# A nanobody against a Burkholderia DUF3717 domain-containing protein

Target sequence, possibly one domain of the protein: MPAKVSTVTIEHVETTINSLKAKRRFVAVDIAIEMKLATLGELYGQMLCEHTTAVDLRDLTEEQRRLLTEAA

Starting nanobody (VHH) sequence: EVQLVESGGGLVQPGGSLRLSCAASGFTESIGLMSWVRQAPGKGLEWVATIIVFINFIDYVDSVKGRFTISRDNAKKSLYLQMNSLRAEDTAVYYCAAVARSPDPSGRLFFYRGQGTLVTVSS

In silico complex, binder last:
């Protein structure tokens, strides 16, 4: 298990992907949604391939961090 | 750089079938998403089908479920759309689209769309 640092779980990534997919059904093609899905799909796939359940926020790209930490 | 070229469009009768192909050049392992989108005469661009590459997730717009099948040949870096039971309302220019990450240090995402291939479903 990773140390107790600021992390994002694979469940959080999955939930965010599902939220974006749901938006797709209510709008015409939106390039921003497609780019967000590609970014999160890449991360989720890496986590599946490496068998990781959480990733340190510092190891994420700026894009990934923004998509997953939109608390503001 | 990804470049996308569609083929396989044409004129077909209602109930007929067509198979669209999309050849990607410059395709790299950093392609995250590939889709078919379409634009019917006088209408906006409509999403039809998608594959999120790393997780092999496939999704379709409701109007084509059970009739269209998206597939990808990873070895050839090609995207396909098998269209069966075609209807007049499927008439559109069909575009192959991809979201791909630049190989340079910035790693920026780019959205690519091909020139399109016309599908006409008419008696």

The site was mostly helical. It offered nonpolar surface at target Val29, Ile31, Met35, Leu37, Ala38 and Tyr44, positive charge at target Lys21 and Arg24, and negative charge at target Glu34 and Glu42. The nanobody met it with its binding loops, CDR1, CDR2 and CDR3, and with part of its framework.

All structures and binding effects here came from computer prediction, with nothing measured in a laboratory. Each design was made from, and compared with, the best one so far, called the baseline. Every swap was in the binder, and numbering runs sequentially along each chain rather than by an antibody scheme.

## CDR2 and the neighboring loops

Swapping Thr50 to Trp and Ile52 to Asn, both in CDR2, made predicted binding weaker. Thr50 had rested against target Arg24, and Ile52 against target Leu37, but the variant could not be placed reliably. The bulky indole may have crowded the site, or the polar amide may have been a poor partner for leucine. The starting design remained the baseline.

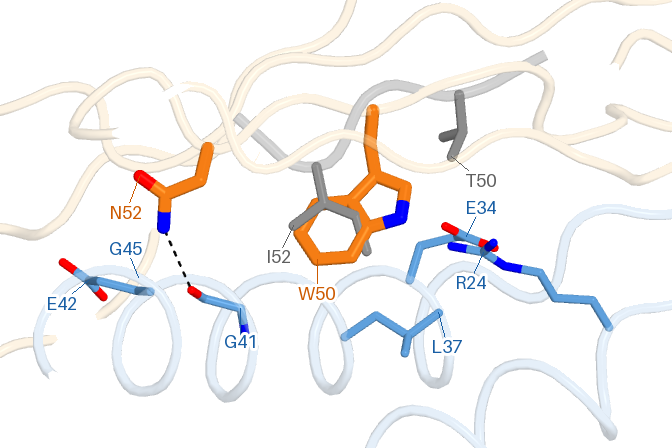
Thr50 to Trp and Ile52 to Asn, with old side chains in gray, new ones in orange, and target residues, including Arg24 and Leu37, in blue. Only one of the repeated predictions is pictured each time, with dashes for its possible hydrogen bonds; the text follows the consensus of the predictions, so the two can differ.

A design with Ile55 to Phe in CDR2 and Phe111 to Tyr in CDR3 scored far above the start and became the baseline. Ile55 had touched only target Tyr44, whereas the larger ring also reached target Gly41, Gly45 and Leu48. Glycines leave open patches on a helix where a ring can lie. Tyr111 added a hydroxyl but met target Ile31 just as Phe111 had. Although the visible change was at position 55, either swap could have supplied the gain.

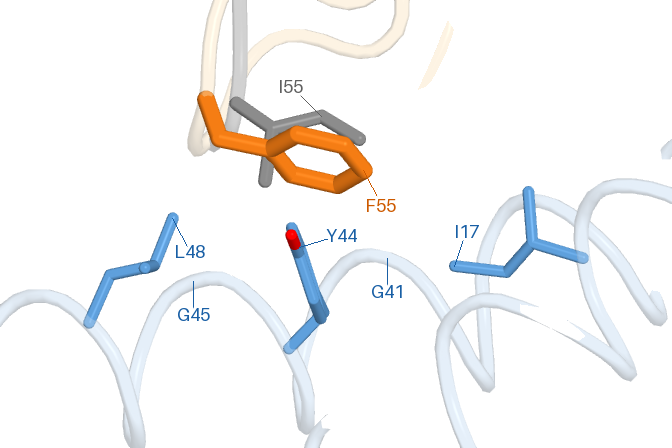
Ile55 to Phe, with target Gly41, Tyr44, Gly45 and Leu48.

Gly32 to Leu in CDR1, together with Phe54 to Pro in CDR2, had a positive predicted effect, and both were carried forward. Gly32 had made no lasting contact, while leucine reached target Ala38 and Glu42, plausibly filling empty space. Pro54 kept the old contact with target Glu42 and added target Gly41. Elsewhere, binder Asp59 lost its packing against target Lys21, and binder Arg101 lost a hydrogen bond to target Thr39 and its packing against target Glu42.

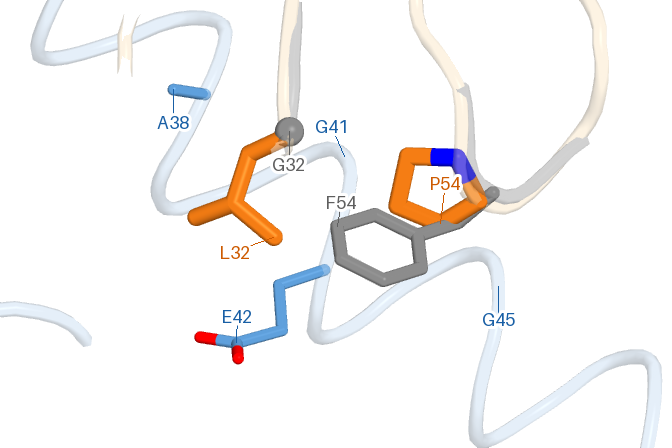
Phe54 to Pro and Gly32 to Leu, with target Ala38, Gly41 and Glu42.

With Arg101 to Ser and Phe110 to Pro in CDR3, predicted binding was far weaker, and neither swap was kept. Arg101 had formed salt bridges with target Glu42 and Glu63, while Phe110 had only grazed target Met35. The variant had no dependable pose. A short, neutral serine cannot replace those charge pairs, and proline may also have distorted the loop.

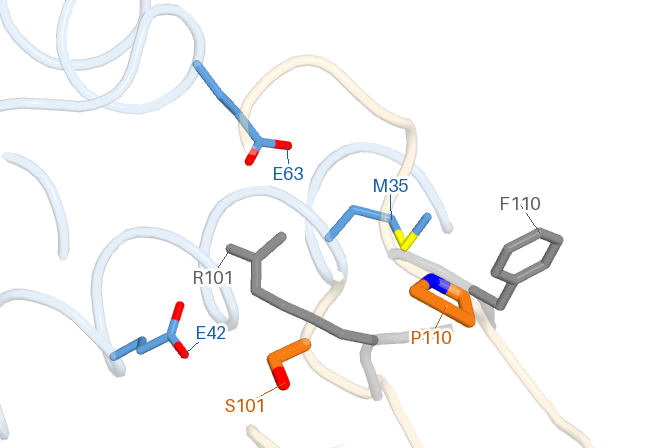
Arg101 to Ser and Phe110 to Pro, with the variant laid onto the earlier design's pose beside target Met35, Glu42 and Glu63.

Swapping Ser30 to Arg in CDR1 and Phe55 back to Ile gave a design that was superior by the score and became the baseline. Neither residue at position 30 held a steady contact. Position 55 gave up target Ile17, Gly41 and Leu48 and kept target Tyr44. Meanwhile, binder Asp59 and Arg101 regained their packing against target Lys21 and Glu42, respectively, which may have helped. The ring's wider reach was evidently dispensable here, suggesting that Tyr111 had contributed to the earlier gain.

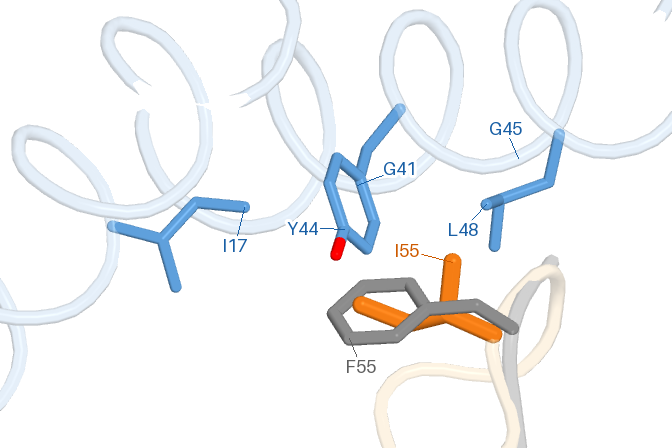
Phe55 to Ile, with target Ile17, Gly41, Tyr44 and Leu48.

## The target surface from Val29 to Glu42

The design with Phe57 to Lys in CDR2 and Tyr111 to Val scored far below the baseline. Neither Phe57 nor Lys57 engaged the target steadily. Tyr111 had lain against target Ile31 and Glu34, but the smaller valine touched target Met35 instead, and binder Val99 lost target Glu34. Removing the ring may have loosened this patch, and lysine may have been unwelcome near target Lys21.

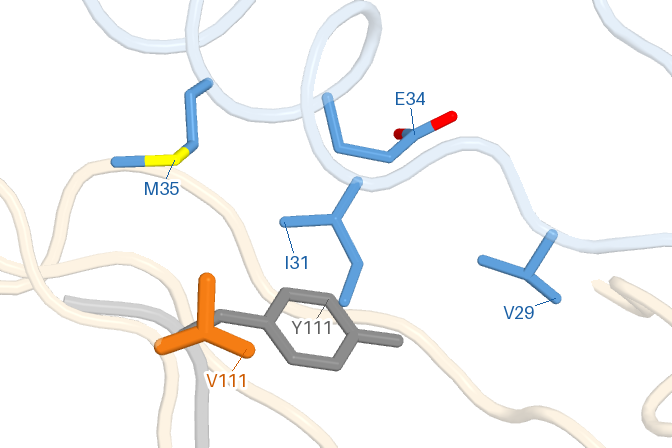
Tyr111 to Val, with target Ile31, Glu34 and Met35.

Leu33 to Glu in CDR1 and Asp59 to Glu in CDR2 had a large negative predicted effect. Leu33 had covered target Leu37 and Ala38, whereas Glu33 lay against target Val29 and hydrogen-bonded to its backbone. The salt bridge from position 59 moved from target Lys21 to target Arg25, and binder Leu45 lost target Val29. Such different partners suggested that the whole binder had shifted, perhaps because a charge fitted poorly on the nonpolar patch.

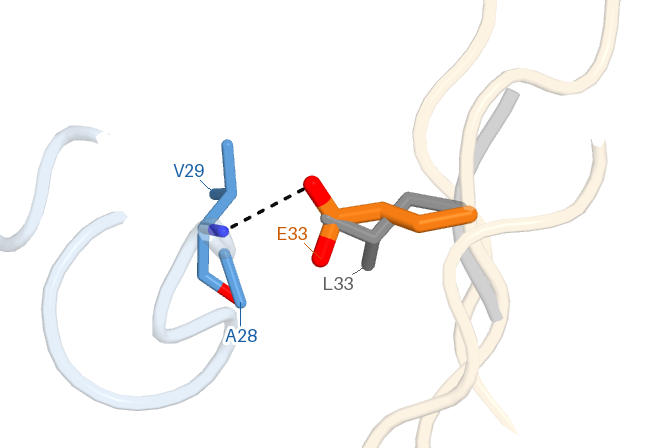
Leu33 to Glu, with the old binder laid onto the new pose beside target Ala28 and Val29.

Pairing Leu33 to Val with Pro54 to Ser was inferior by the score. The shorter valine still met target Ala38 but no longer reached target Leu37. Ser54 traded proline's packing against target Gly41 and Glu42 for a hydrogen bond to that glycine's backbone. The new bond apparently did not repay the lost packing.

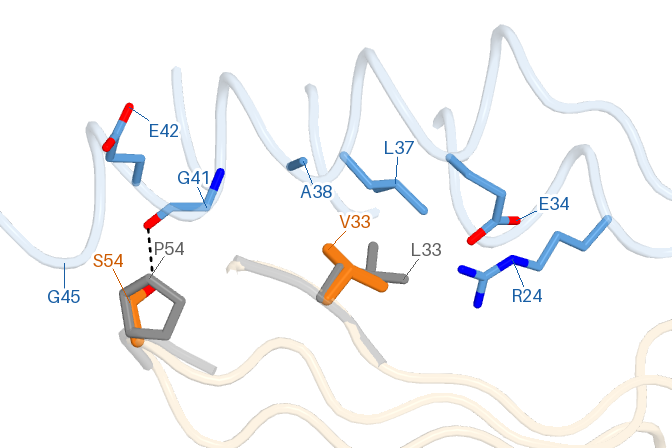
Leu33 to Val and Pro54 to Ser, with target Leu37, Ala38, Gly41 and Glu42.

Predicted binding was much weaker after Leu32 to Tyr and Arg101 to Ser. Leu32 had sat against target Ala38 and Glu42, and Arg101 had paired with that same glutamate. No trustworthy pose emerged. Serine at 101 had now appeared in two large losses, pointing to the missing salt bridge, although tyrosine's bulk could also have interfered.

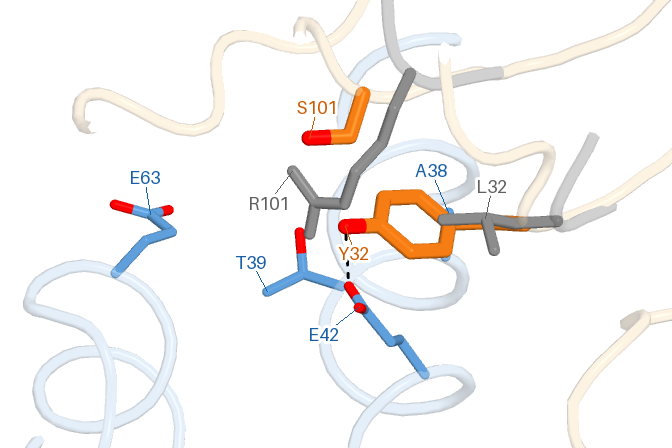
Leu32 to Tyr and Arg101 to Ser, with target Ala38, Thr39, Glu42 and Glu63.

Leu32 to Arg, combined with Leu109 to Thr in CDR3, scored far below the baseline. The old Leu32 had covered target Ala38 and Glu42, and Leu109 had met target Met35. The new complex was too uncertain to read. Both swaps replaced leucine with a more polar residue, so poorer hydrophobic packing was a plausible cause.

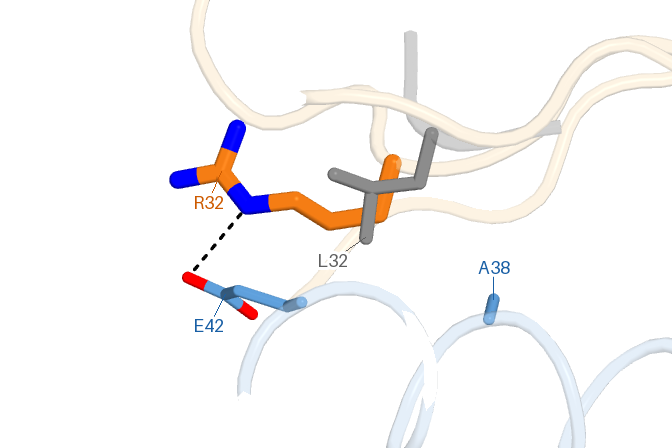
Leu32 to Arg, with target Ala38 and Glu42.

## Target Lys21, Glu34 and their surroundings

Ser35 to His in CDR1 and Phe57 to Asp made predicted binding stronger, and this design became the baseline. Ser35 had scarcely reached target Glu34, whereas the larger histidine settled against it. Asp57 formed a salt bridge with target Lys21, where the baseline's phenylalanine had lacked a steady partner. Better filling, the matching charge or both could have accounted for the gain.

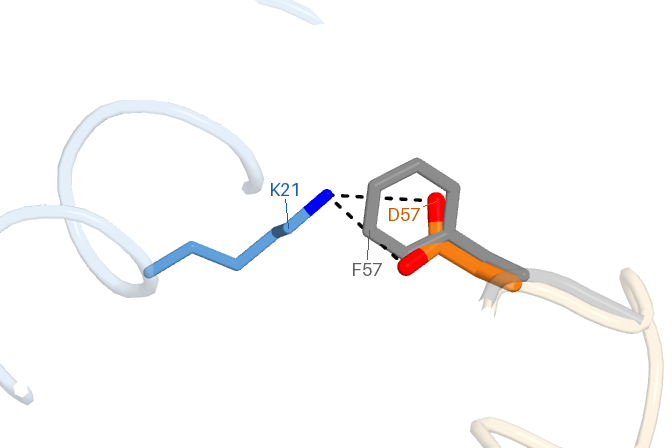
Phe57 to Asp, with target Lys21.

The predicted effect of Leu33 to Pro and Arg101 to Tyr was strongly negative. Leu33 had spanned target Glu34, Leu37 and Ala38, and Arg101 had bridged to target Glu42. The model found no convincing placement for the variant. Proline has less reach and constrains the backbone, while tyrosine lacks a positive charge, so either swap could have removed an anchor.

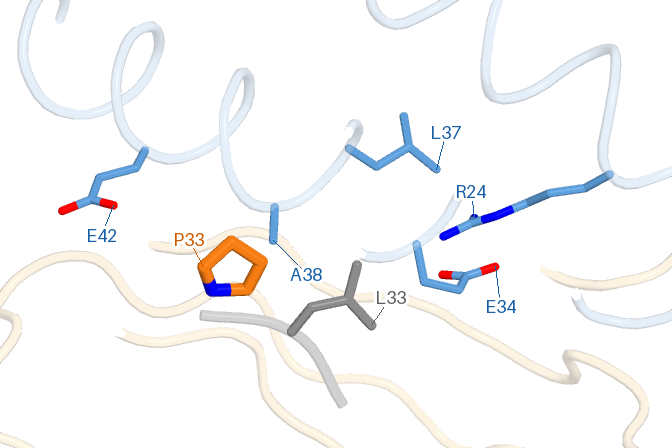
Leu33 to Pro, with target Glu34, Leu37 and Ala38.

A design carrying Asp57 to Tyr and Tyr111 to Phe was far inferior by the score. Tyr57 replaced the salt bridge to target Lys21 with packing and a hydrogen bond, and Phe111 kept the contact with target Ile31. Binder His35 gained a hydrogen bond to target Glu34, but binder Leu33 lost that residue, binder Ile52 lost target Leu37, and binder Thr50 lost its hydrogen bond to target Arg24. The result fitted a preference for Tyr111, though no contact explained a benefit from its hydroxyl.

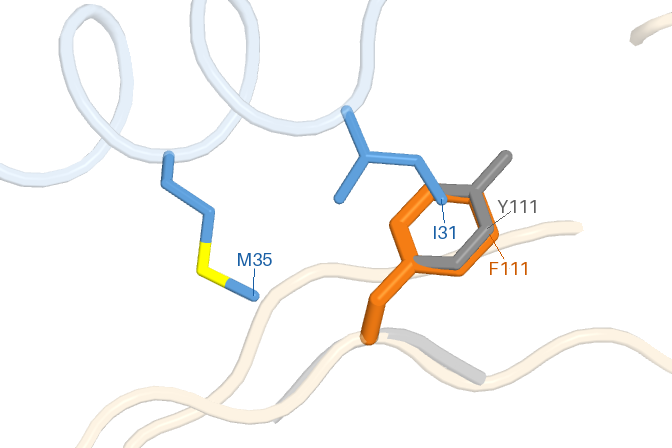
Tyr111 to Phe, with target Ile31 and Met35.

Ile55 to Leu and Asp59 to Lys left predicted binding far weaker. Leu55 kept target Tyr44 and added target Gly41. Asp59 had leaned on target Lys21 and formed a salt bridge with target Arg24, but Lys59 merely brushed that arginine. In the framework, binder Trp47 gained target Phe26 while binder Leu45 lost target Val29. Reversing a charge beside a positive patch seemed the likelier cause.

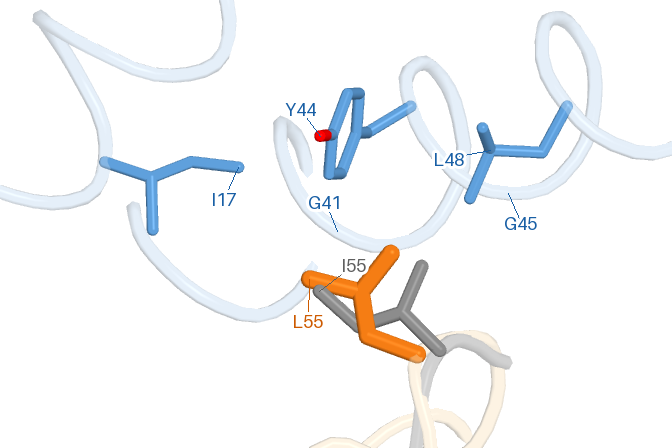
Ile55 to Leu, with target Gly41 and Tyr44.

With His35 to Ser and Asp57 to Ser, the design scored about level with the baseline, which was retained. Position 35 largely withdrew from target Glu34, and Ser57 held target Lys21 by a hydrogen bond instead of a salt bridge. Binder Asp59 switched its salt bridge from target Arg24 to target Lys21, and binder Leu45 gained a backbone hydrogen bond with target Val29. These adjustments may have offset the losses.

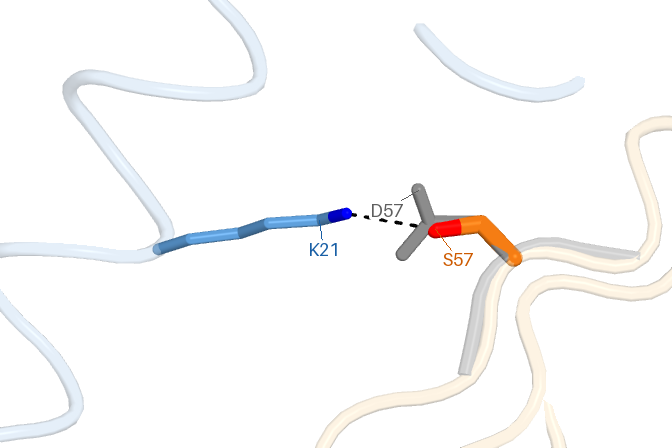
Asp57 to Ser, with target Lys21.

Swapping Leu33 to Met and Leu109 to Tyr had a large negative predicted effect. Methionine preserved the contacts with target Glu34, Leu37 and Ala38. Position 109, however, left target Met35 to lie against target Thr39 and hydrogen-bond to target Glu42. Binder Leu32 lost target Ala38, binder Ile52 lost target Leu37, and binder Leu45 exchanged packing against target Val29 for a backbone hydrogen bond. The new polar bonds seemed not to compensate for looser nonpolar packing.

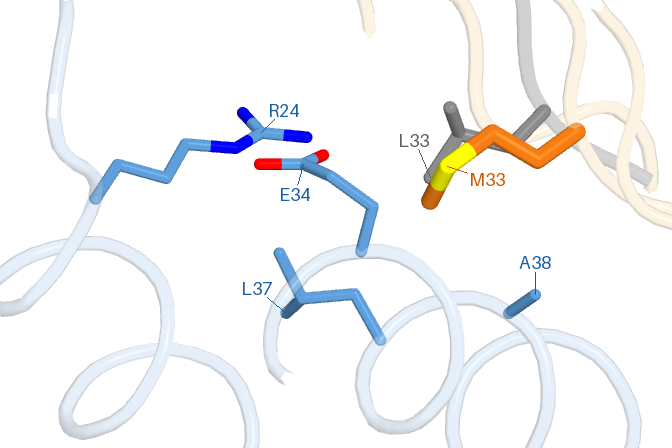
Leu33 to Met, with target Glu34, Leu37 and Ala38.

## The whole interface

The best design overall was the one that introduced His35 and Asp57. It scored far above the start, with a confidently predicted interface, and carried Ser30 to Arg, Gly32 to Leu, Ser35 to His, Phe54 to Pro, Phe57 to Asp and Phe111 to Tyr.

Final sequence: EVQLVESGGGLVQPGGSLRLSCAASGFTERILLMHWVRQAPGKGLEWVATIIVPINDIDYVDSVKGRFTISRDNAKKSLYLQMNSLRAEDTAVYYCAAVARSPDPSGRLFYYRGQGTLVTVSS

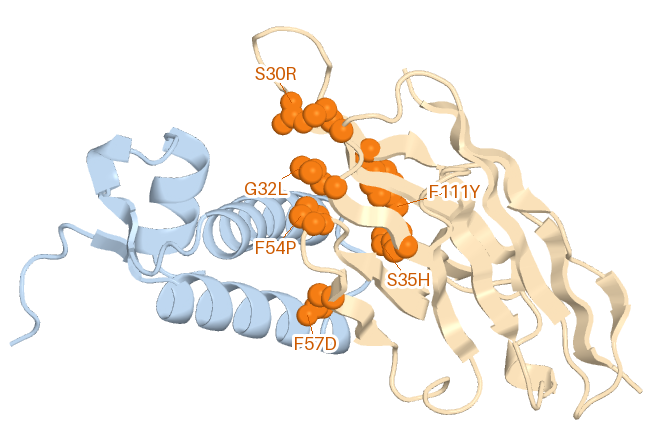
The final complex, with the target in pale blue, the binder in pale orange, and side chains that differ from the start as orange spheres.

Because swaps came in pairs, preferences at single positions remained inferences. The predictions favored a nonpolar center, with binder Leu32, Leu33, Ile52, Val99 and Leu109 covering target Met35, Leu37 and Ala38. Around it, they favored binder Tyr111 against target Ile31 and a compact binder Pro54 over target Gly41, while isoleucine sufficed at binder position 55. Binder Val37 and Leu45 met target Val29, and binder Trp47 and Thr50 met target Arg24.

The predictions also favored complementary charges. Binder Arg101 paired with target Glu42, as did binder Arg30 in the final model, while binder Asp57 and Asp59 faced target Lys21 and Arg24. Binder positions 35 and 57 had some latitude, since serine at both scored about the same.

The changes to avoid, by these predictions, were replacing the binder's leucines at 32, 33 or 109, removing Arg101 or Tyr111, combining bulk at 50 with polarity at 52, and putting lysine at 57 or 59 opposite the target's positive patch.